Student: The target here is the phosphocarrier protein HPr from Mycoplasmatota, possibly one domain of a longer chain. The binder is an antibody Fv, a heavy and a light variable domain, with each chain numbered sequentially.
Target sequence: MKQHRFVISSKEGLHARPAAKLSQLASTYQDRIDIIYEDCQMTLKSIIGVMSLGIPEGAEFYIQVEGRNEDEMISRVQNLLLEEGLIE
Starting design, heavy chain then light chain: VH: QVQLQQSGPGLVKPSQTLSLTCGISGDSIDDDGAMSNWLRQSPSRGLEWLGRTFYVEKWNNDYAVSMKSRITINPDTSRNQFSLQLNSVTPEDTAVYYCARPYFKGKGRAGRGLAVWGRGTLVTVSS VL: QSVLTQPPSASGTPGQRVTISCSGSSSNIGLFGVNWYQQVPGKPPKLLIYYNNKRPSGVSDRFSGSKSGTSASLAISGLQSEDEADYYCEALDSDDSGKVFGGGTKLTVL

Predicted starting complex, target first:
């Protein structure tokens, strides 16, 4: 199991478009991948669930991966967040 | 503040189409990821989620599996409203119908449960 | 039958603490946060608790929520006569991306 902390730097927060891309990436992972925000843990594979969190600018959240290739998956999540301008 | 205003007929004959609309004030229907929901409530079935519409790159719809064959939810951005159409109704479709939305106010507002509800519309399906 | 299971009724006397359970599965409560709604007769449901234990602005801290595994609980402390209402739990469900509800619990304040 690997857990990685992220902090949103985008003024729009984790808004719908990047939330959808993040959930689509998560859905390619066959094992468990979760998002944790303000002690609420839920699957990262649901666009509806992720969008429902409403994670704002400056907020921290965690991605937790439990399965195979955990480090690679966290790297792919980090690269997506960087590419979408959500983190620095 | 965000308010939802429901309208539509309260009496529908069996086999006809139930049509309702929900107007939104104080918020935009196409706000990024804002989900507009229809639900209903009856004594025999309790609260039931029927479906939603939302905009992410395009308009998207999700419908309850039990309703997929009969339901359509359409956004109308020019009127800032969304509609419910339920085809081929039977008396089992008699219920109070609700529209509901999450509260989406400013960045980072938690509250993605259904924070804003219409007042409800009793729809009776009867000859 | 409702997808989430709640007791059909609960009761207490003023000042007591009452809990209402909500039982789901690995496809809903096991994967998603739980919301709670209060419904007074003749009115629409009102959001009481979201994401297991968070209160919207204006909801008394007498209301609290928790989740463990595939089950959730709503607690009402300092019970008051105006707490007499129906209470519903709700979660997303991975099988159809929809919302699923409990059957409701009628709370009576004796």
């Amino acid at each position: 199991m690997k857990q990685h902390r992220f902090v949103i730097s985008s003024k729009e927060g984790l808004h719908a478009r990047p939330a959808a891309k993040l959930s689509q990436l998560a859905s390619t992972y066959q094992d468990r991948i979760d998002i944790i925000y303000e002690d609420c843990q839920m699957t990262l594979k649901s666009i509806i669930g992720v969008m429902s969190l409403g994670i704002p600018e400056g907020a921290e959240f965690y991605i937790q991966v439990e399965g195979r290739n955990e480090d690679e998956m966290i790297s792919r999540v980090q690269n997506l967040l960087l590419e979408e301008g959500l983190i620095e | 503040q965000v308010q939802l205003q429901q309208s539509g007929p309260g009496l529908v004959k069996p086999s006809q189409t139930l049509s309702l609309t929900c107007g939104i004030s104080g918020d935009s229907i196409d706000d990024d990821g804002a989900m507009s929901n229809w639900l209903r409530q009856s004594p025999s079935r309790g609260l039931e989620w029927l479906g939603r519409t939302f905009y992410v790159e395009k308009w998207n719809n999700d419908y309850a599996v039990s309703m997929k064959s009969r339901i359509t939810i359409n956004p109308d951005t020019s009127r800032n409203q969304f509609s419910l159409q339920l085809n081929s109704v039977t008396p089992e479709d008699t219920a109070v119908y609700y529209c509901a939305r999450p509260y989406f106010k400013g960045k980072g507002r938690a509250g993605r449960g259904l924070a804003v509800w219409g007042r409800g519309t009793l729809v009776t399906v009867s000859s | 039958q409702s997808v989430l299971t709640q007791p059909p009724s609960a009761s207490g006397t003023p000042g007591q603490r009452v809990t209402i359970s909500c039982s789901g599965s690995s496809s809903n409560i096991g994967l998603f946060g739980v919301n709670w709604y209060q419904q007074v007769p003749g009115k629409p449901p009102k959001l009481l608790i979201y994401y297991n234990n968070k209160r919207p602005s204006g909801v008394s801290d007498r209301f609290s929520g928790s989740k463990s595994g595939t089950s959730a609980s709503l607690a009402i402390s300092g019970l008051q006569s105006e707490d007499e209402a129906d209470y519903y739990c709700e979660a997303l469900d991975s099988d159809d991306s929809g919302k699923v509800f409990g059957g409701g619990t009628k709370l009576t304040v004796l």
How does the starting design sit on the target?

Tutor: Keep one caution in mind: both the structures and the outcomes we discuss are computed from models of the complex, not measured. In the model, the heavy chain covers two helical stretches of the target. H:Asp32 rests against the target's Ala16, and its side chain hydrogen-bonds to that residue's backbone. H:Glu57 forms a salt bridge with the target's Arg17, while H:Met35, H:Arg52, H:Phe54 and H:Val56 gather around Ile48, Met51 or Ala16. The light chain covers a neighbouring strand: L:Leu31 pairs backbone to backbone with the target's Thr43, L:Phe32 spans Met42 to Gly49, and L:Tyr51 lies over Cys40 and Leu53. L:Lys54 reaches Glu38, and L:Leu92 meets Ile48.

Student: Take leucine in place of L:Tyr51, in CDR-L2, together with aspartate in place of L:Ser97, in CDR-L3. What happens?

Tutor: Predicted binding is stronger, so both substitutions enter the working design. L:Tyr51 touches the target's Cys40 and Leu53, and its side chain hydrogen-bonds to the backbone of Ser52 and Leu53. Leucine keeps the two contacts but gives up those bonds. At position 97, serine only brushes Ile48, whereas aspartate hydrogen-bonds to Ser46. That new bond may offset the lost ones, though the pair is never separated here.

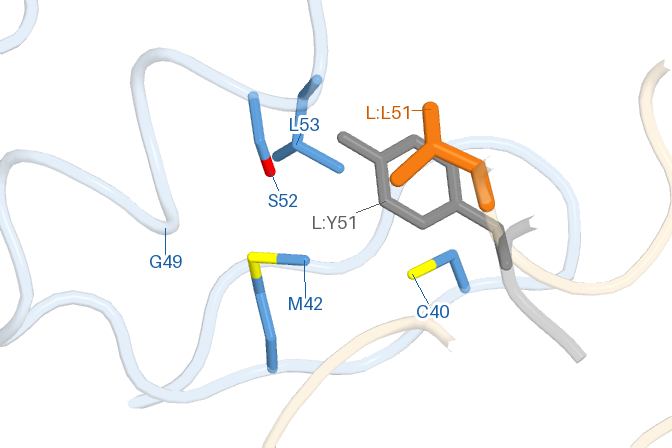
Leucine in place of L:Tyr51 (old side chain gray, new one orange), with the target's Cys40, Met42, Gly49, Ser52 and Leu53 in blue. The close-ups each come from a single predicted structure, whose polar contacts are dashed; only those that persist from model to model count as bonds in the text.

Student: Now serine in place of H:Asp32 in CDR-H1, isoleucine in place of L:Asn52 in CDR-L2, and serine in place of L:Asp97. Does this design gain or lose?

Tutor: It is a far poorer predicted binder, and the working design stands. H:Asp32 rests against the target's Ala16; serine only grazes Ala16 and Arg17. L:Ile52 settles on Cys40, where asparagine had little contact, but L:Ser97 no longer holds Ser46. H:Glu57 also loses its contact with Arg17, while H:Arg112 gains a backbone-to-backbone bond with Ser52. Losing two acidic side chains probably hurts, but the share of each is unknown.

Student: What about valine in place of H:Arg52, in CDR-H2, with glycine in place of L:Leu51?

Tutor: This design scores below the working design, which stays as it is. H:Arg52 lies along the target's Ile48, and the shorter valine scarcely reaches it. L:Leu51 covers Cys40 and Leu53; glycine, with no side chain to offer, covers neither. H:Phe54 and H:Val56 pick up contacts with Ile47, Met51 and Ala20, but L:Leu31 loses its backbone bond to Thr43. The likeliest reason is lost side-chain bulk, at one position or both.

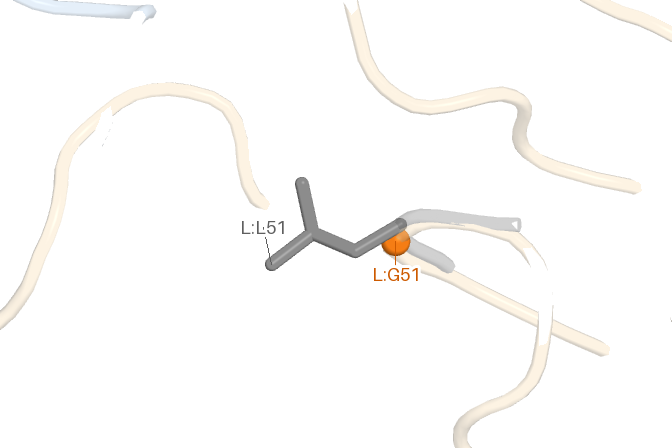
Glycine in place of L:Leu51, the old binder laid onto the new pose, with no target residue close enough to be drawn.

Student: Next comes proline in place of H:Asp32, valine in place of H:Gly108 in CDR-H3, and threonine in place of L:Gly33 in CDR-L1. How does that set do?

Tutor: The modelled interface deteriorates badly, and none of the three is kept. H:Pro32 just skims the target's Ala16, where aspartate rests firmly. Position 108 is clear of the target with either residue. L:Thr33 gains a contact with Cys40, yet H:Met35 loses Met51, H:Glu57 loses Arg17 and L:Phe32 loses Gly49. Proline cannot supply aspartate's charge, which may contribute, but the three changes remain entangled.

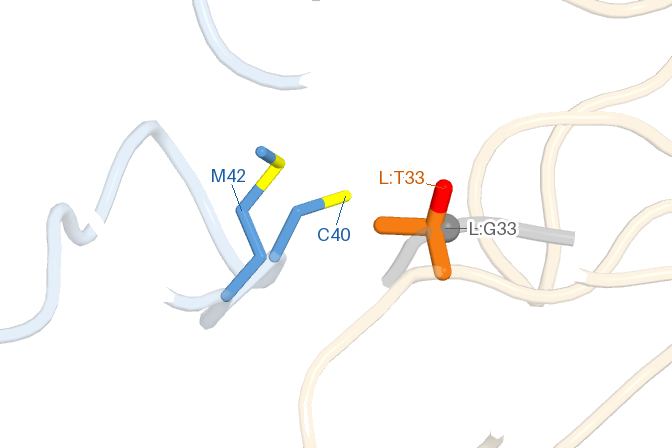
Threonine in place of L:Gly33, with the target's Cys40 and Met42.

Student: Consider four together: aspartate in place of H:Glu57, glutamate in place of H:Lys58, methionine in place of L:Phe32, and threonine in place of L:Ser94. Where does this design land?

Tutor: It scores above the working design, and all four are carried forward. H:Glu57 lies against the target's Arg17; aspartate forms a salt bridge with it. Position 58 has no lasting contact before or after. L:Phe32 touches Met42, Thr43, Ser46 and Gly49, while methionine keeps only Met42 and Ser46. L:Thr94 grazes Thr43, and H:Phe54 gains Met51. An acid facing Arg17 makes sense by charge, but the gain belongs to the group.

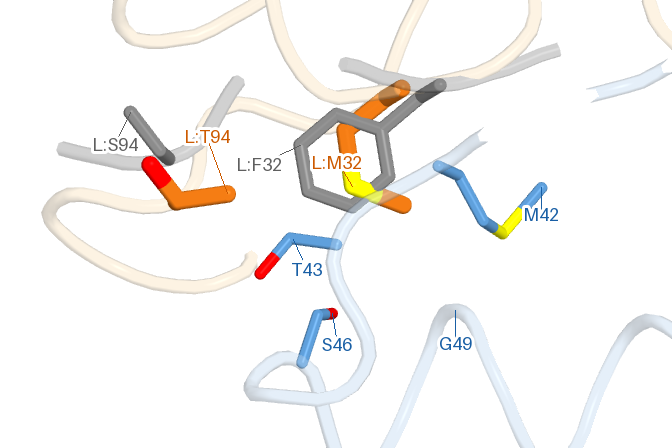
Methionine in place of L:Phe32 and threonine in place of L:Ser94, with the target's Met42, Thr43, Ser46 and Gly49.

Student: Then try larger rings: phenylalanine in place of H:Arg52, tryptophan in place of H:Asp57 and phenylalanine in place of L:Leu51, plus aspartate in place of H:Lys107. What is the prediction?

Tutor: Strongly deleterious, so the working design is unchanged. H:Phe52 still meets the target's Ile48. H:Trp57 spreads over Arg17, Ala20, Lys21 and Gln24 but cannot form aspartate's salt bridge. L:Phe51 keeps Cys40 and Leu53 and adds Tyr37 and Glu38; position 107 stays out of contact. The binder shifts as a whole, and H:Asp32 loses Ala16 entirely. More contact does not rescue this design, perhaps because the added bulk disturbs the fit.

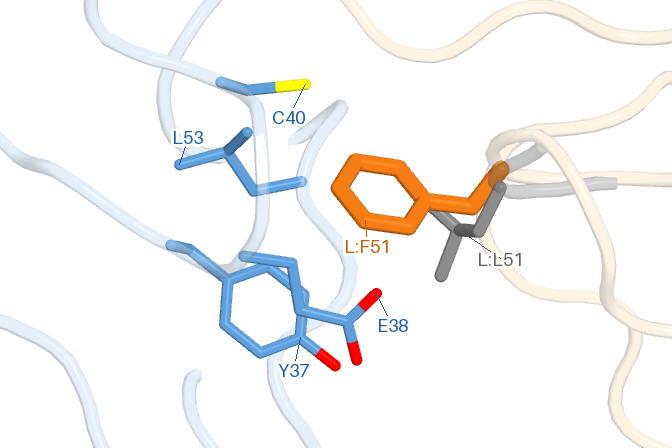
Phenylalanine in place of L:Leu51, the old binder laid onto the new pose, with the target's Tyr37, Glu38, Cys40 and Leu53.

Student: Suppose methionine replaces H:Asp32, tyrosine replaces H:Gly108 and serine replaces H:Arg109. Better or worse?

Tutor: Predicted binding is weaker, and the three are dropped. H:Asp32 touches the target's Ala16 and hydrogen-bonds through its side chain to the backbone there; methionine merely grazes Ala16 and Arg17. H:Tyr108 finds a new contact with Pro56, while H:Ser109 gives up arginine's light touch on Gly54. Methionine is uncharged, so the loss of the aspartate's bond is a plausible cause, though not an isolated one.

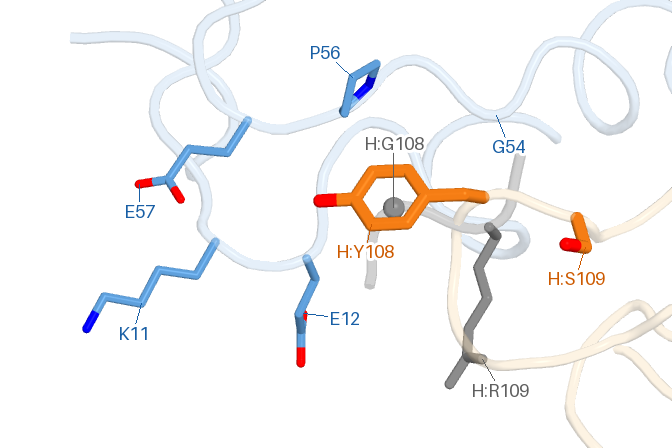
Tyrosine in place of H:Gly108 and serine in place of H:Arg109, with the target's Lys11, Glu12, Gly54, Pro56 and Glu57.

Student: How about glutamine in place of H:Arg109, tyrosine in place of L:Leu31, and asparagine in place of L:Asp97?

Tutor: That is a poorer predicted binder, and the working design holds. L:Leu31 touches the target's Thr43 and pairs with it backbone to backbone. Tyrosine still touches Thr43 and adds Met42, Arg32 and Asp34, with hydrogen bonds to the last two, but the backbone pairing goes. L:Asn97 keeps the bond to Ser46 and the contact with Ile48, and H:Gln109 still only grazes the target. L:Lys54 lets go of Glu38. The bulk of tyrosine may upset this edge of the interface.

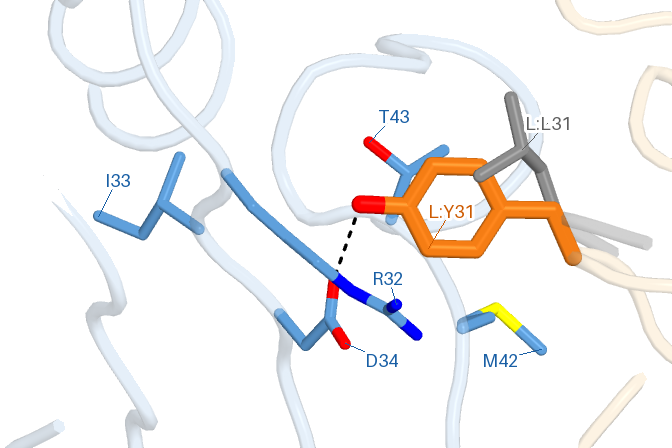
Tyrosine in place of L:Leu31, with the target's Arg32, Ile33, Asp34, Met42 and Thr43.

Student: Another group of four: isoleucine in place of H:Arg52, tryptophan in place of H:Arg109, tyrosine in place of H:Arg112, and serine in place of L:Leu92. What does the model say?

Tutor: It places this design far below the working design, which does not change. H:Ile52 keeps the target's Ile48, and H:Trp109 gains firm contact with Gly54. H:Arg112 hydrogen-bonds through its side chain to the backbone of Leu53 and Gly54; tyrosine touches Ser52 instead. L:Ser92 trades leucine's contact with Ile48 for a hydrogen bond to Ser52. The pose moves, and H:Met35 and H:Phe54 both lose Ile48. Less greasy cover over Ile48 is a reasonable suspect.

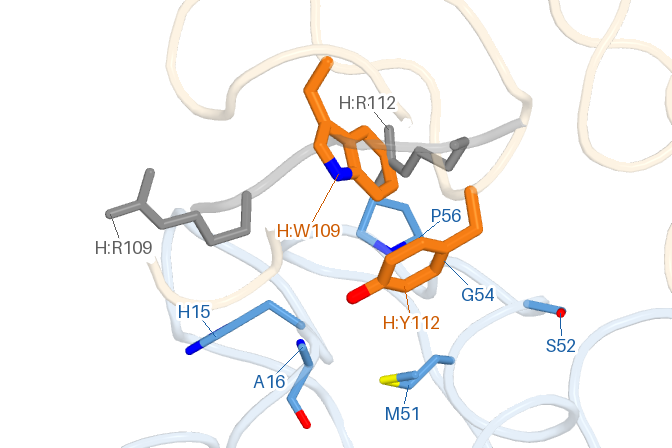
Tyrosine in place of H:Arg112 and tryptophan in place of H:Arg109, the old binder laid onto the new pose, with the target's His15, Ala16, Met51, Ser52, Gly54 and Pro56.

Student: Would tryptophan in place of H:Phe54, with serine in place of L:Asp97, fare differently?

Tutor: The pair is predicted to be deleterious, and neither stays. H:Trp54 keeps the target's Ile48 and Met51 and adds Ile47. L:Ser97, however, loses aspartate's bond to Ser46 and its contact with Ile48. H:Asp32 also loses its bond to the backbone of Ala16, and H:Val56 its contact with Met51. The extra ring surface apparently does not repay the lost polar bonds.

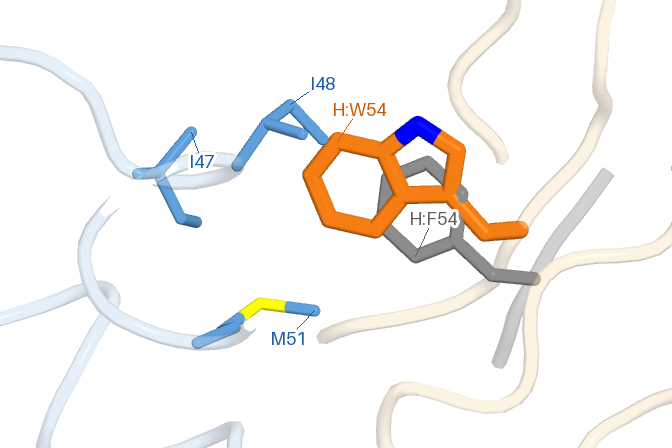
Tryptophan in place of H:Phe54, with the target's Ile47, Ile48 and Met51.

Student: And valine in place of L:Leu51, alongside arginine in place of L:Asp97?

Tutor: Predicted binding is much weaker; the working design remains. L:Leu51 covers the target's Cys40 and Leu53, and valine holds neither. L:Arg97 only skims Ile48 and loses the bond to Ser46. Across the interface, H:Asp32 comes away from Ala16 and H:Val56 from Met51. Valine's smaller side chain and the reversed charge at 97 could each contribute.

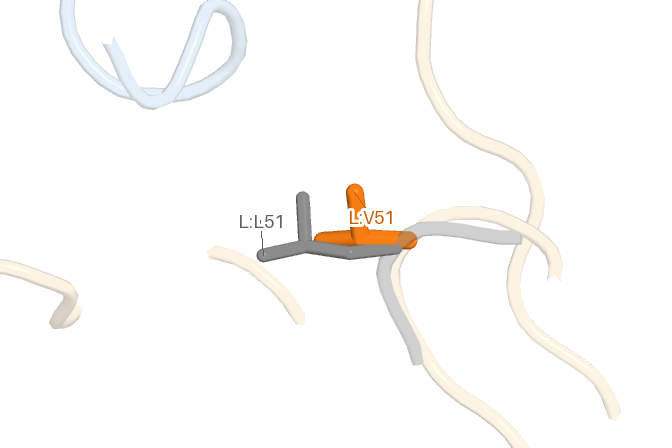
Valine in place of L:Leu51, the old binder laid onto the new pose, with no target residue close enough to be drawn.

Student: Next, glycine in place of H:Lys107, asparagine in place of L:Leu31, and valine in place of L:Lys99. What changes?

Tutor: The modelled interface improves, and all three join the working design. Yet the contacts hardly explain it. L:Asn31 keeps what leucine has, the contact with the target's Thr43 and the backbone-to-backbone bond. Positions 107 and 99 have no lasting contact before or after, and H:Arg112 even loses its bond to the backbone of Gly54. The credit stays with the three together.

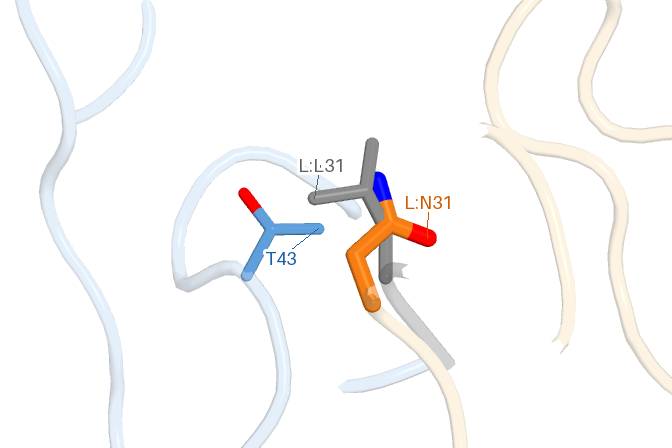
Asparagine in place of L:Leu31, with the target's Thr43.

Student: Let tyrosine replace H:Phe54, glutamate replace H:Pro102 and alanine replace L:Gly98. How does this design compare?

Tutor: It is a far poorer predicted binder, so nothing is added. H:Phe54 lies on the target's Ile48 and Met51; tyrosine keeps only Ile48. Positions 102 and 98 do not contact the target with either residue. H:Phe104 swings onto Ile48 and Ser52 and L:Met32 gains Gly49, but H:Asp32 loses Ala16 and H:Val56 loses Met51. Tyrosine's added polarity may suit this greasy patch less well.

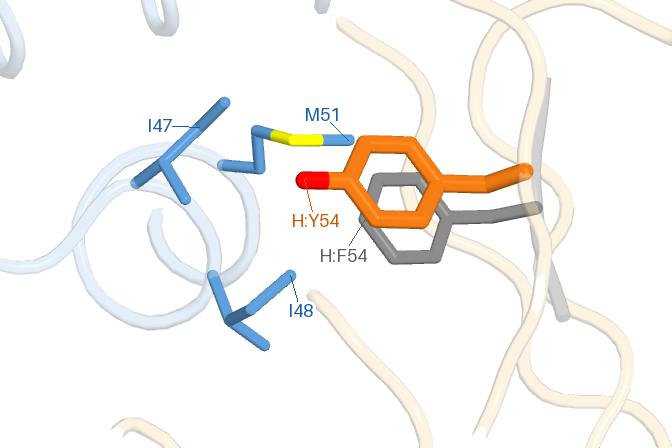
Tyrosine in place of H:Phe54, in the design that also changes H:Pro102 and L:Gly98, with the target's Ile47, Ile48 and Met51.

Student: What if L:Gly98 stays, leaving only tyrosine in place of H:Phe54 and glutamate in place of H:Pro102?

Tutor: The pair still scores far below the working design. Again H:Tyr54 keeps the target's Ile48 but not Met51, H:Asp32 loses Ala16 and H:Val56 loses Met51. H:Phe104 now reaches Ile48, Met51 and Ser52, and the pose shifts. So the alanine at L:98 is not needed for the large loss. Whether the tyrosine, the glutamate or both cause it stays open.

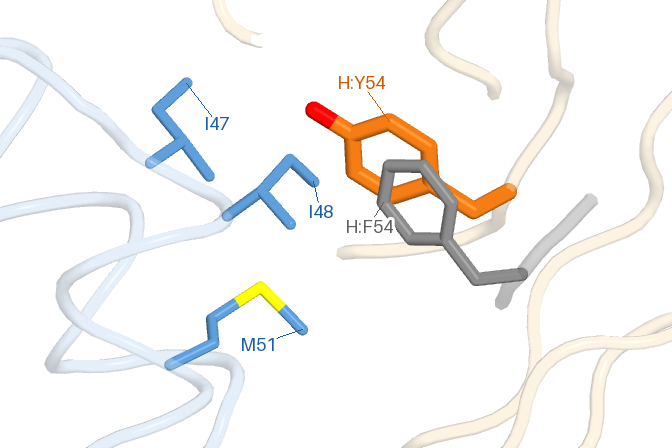
Tyrosine in place of H:Phe54, in the design that also changes H:Pro102 alone, with the target's Ile47, Ile48 and Met51.

Student: Now glycine in place of H:Arg52 and leucine in place of H:Arg109. Your reading?

Tutor: Strongly deleterious by prediction, and both are set aside. H:Arg52 lies along the target's Ile48, and glycine leaves that contact empty. H:Leu109 drops arginine's faint touch on Gly54. H:Asp57 gains a salt bridge with Lys21, H:Val56 gains Ala20 and H:Asp62 gains Ile48, but H:Asp32 loses Ala16 and H:Val56 loses Met51. The missing side chain at 52 is a likely contributor.

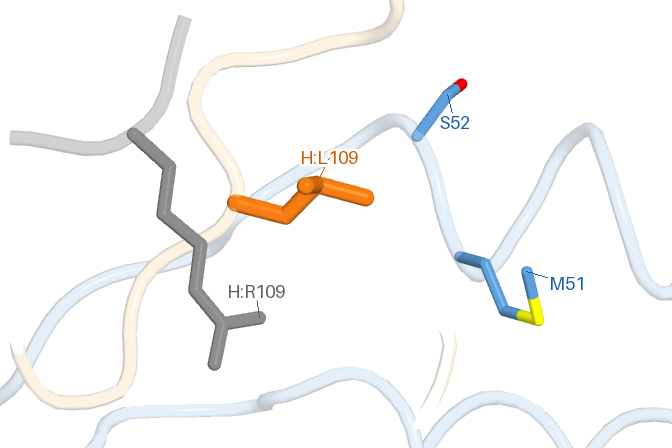
Leucine in place of H:Arg109, the old binder laid onto the new pose, with the target's Met51 and Ser52.

Student: Consider methionine in place of H:Val56, serine in place of L:Asn31, tyrosine in place of L:Leu51, and leucine in place of L:Asp97. Does this hold up?

Tutor: No, predicted binding falls sharply, and the working design is kept. H:Met56 keeps the target's Ala16 and Arg17 but swaps Met51 for Ala20. L:Ser31 loses the contact and backbone bond with Thr43. L:Tyr51 leaves Cys40 and Leu53 for Tyr37, with a side-chain bond to its backbone. L:Leu97, like aspartate here, makes only light contact. H:Asp32 trades Ala16 for a salt bridge with Arg17, displacing H:Asp57. With so much moving, no single cause stands out.

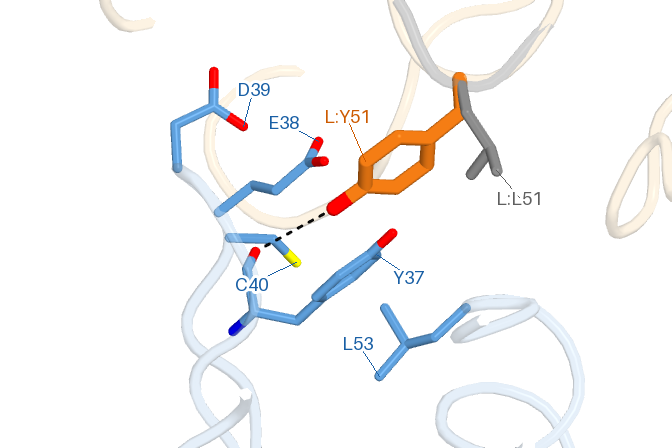
Tyrosine in place of L:Leu51, in the design that also changes H:Val56, the old binder laid onto the new pose, with the target's Tyr37, Glu38, Asp39, Cys40 and Leu53.

Student: How about leucine in place of H:Gly111, glycine in place of L:Asn31, tryptophan in place of L:Gly33, and tyrosine in place of L:Asn52?

Tutor: The design scores below the working design, despite many new contacts. H:Leu111 reaches the target's Met51 and Ser52, L:Trp33 meets Gly49 and Ser52, and L:Tyr52 touches Cys40 and bonds through its side chain to the backbone of Asp39. L:Gly31 keeps the backbone bond to Thr43 but not the side-chain contact. Meanwhile L:Leu51 loses Leu53 and L:Lys54 its bond to the backbone of Glu38. Crowding from the larger side chains may be to blame.

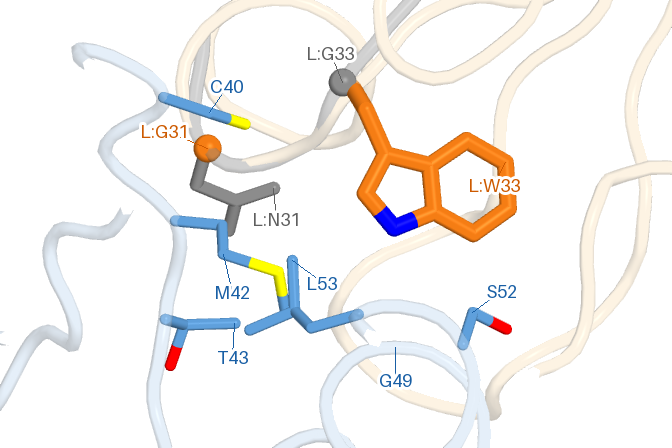
Tryptophan in place of L:Gly33 and glycine in place of L:Asn31, with the target's Cys40, Met42, Thr43, Gly49, Ser52 and Leu53.

Student: And isoleucine in place of H:Val56, with tyrosine in place of L:Leu51?

Tutor: The prediction is much weaker binding, so neither is adopted. H:Ile56 keeps the target's Ala16 and Met51 but loses Arg17. L:Tyr51 keeps Cys40 and Leu53, adds Met42, and hydrogen-bonds through its side chain to the backbone of Ser52 and Leu53. On contacts alone this looks at least as good, so they do not explain the drop.

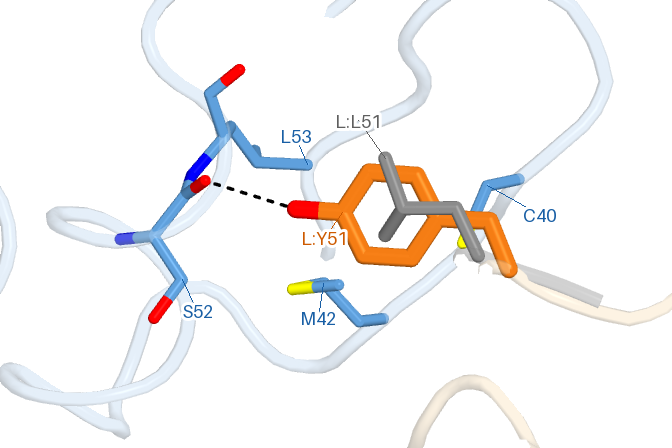
Tyrosine in place of L:Leu51, in the design that also changes H:Val56, with the target's Cys40, Met42, Ser52 and Leu53.

Student: Which design is best overall, then?

Tutor: The working design that takes in glycine at H:107, asparagine at L:31 and valine at L:99, on top of the earlier gains. It is a far better predicted binder than the starting design.
Final design, heavy chain then light chain: VH: QVQLQQSGPGLVKPSQTLSLTCGISGDSIDDDGAMSNWLRQSPSRGLEWLGRTFYVDEWNNDYAVSMKSRITINPDTSRNQFSLQLNSVTPEDTAVYYCARPYFKGGGRAGRGLAVWGRGTLVTVSS VL: QSVLTQPPSASGTPGQRVTISCSGSSSNIGNMGVNWYQQVPGKPPKLLIYLNNKRPSGVSDRFSGSKSGTSASLAISGLQSEDEADYYCEALDTDDDGVVFGGGTKLTVL

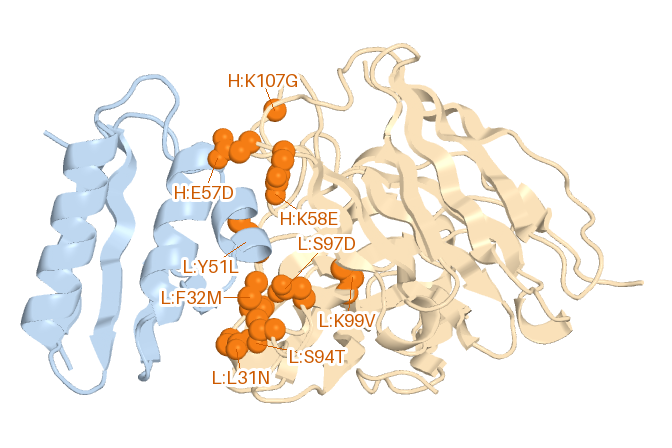
The whole final complex, with the target pale blue, the binder pale orange, and the side chains that differ from the start shown as orange spheres.

Student: So what does this target want from a binder?

Tutor: The predictions favor an acid at two heavy-chain positions: H:Asp32, bonded to the backbone of the target's Ala16, and H:Asp57, paired with Arg17. Serine, proline and methionine at 32, and tryptophan at 57, all appear in weaker designs. Around Ile48 and Met51 they favor H:Phe54 over tyrosine or tryptophan, beside H:Met35 and H:Val56. H:Arg52 is worth keeping: valine, glycine, phenylalanine and isoleucine all come with losses, even when Ile48 stays covered.

On the light chain, L:Leu51 suits Cys40 and Leu53. Glycine and valine lose that cover, while phenylalanine and tyrosine do poorly even when they keep it. At L:31, asparagine is favored, with its backbone bond to Thr43, though glycine shows that this bond alone is not enough. L:Asp97 can reach Ser46, but only lightly in some models, so its value is less certain. L:Lys54 at Glu38 and L:Leu92 at Ile48 complete the interface.

What to avoid is stripping away these acids, leaving Ile48 or Cys40 bare, or adding large rings simply to gain contacts. Hold all of this with some doubt, because every design here changes at least two residues at once, and no position is tested alone.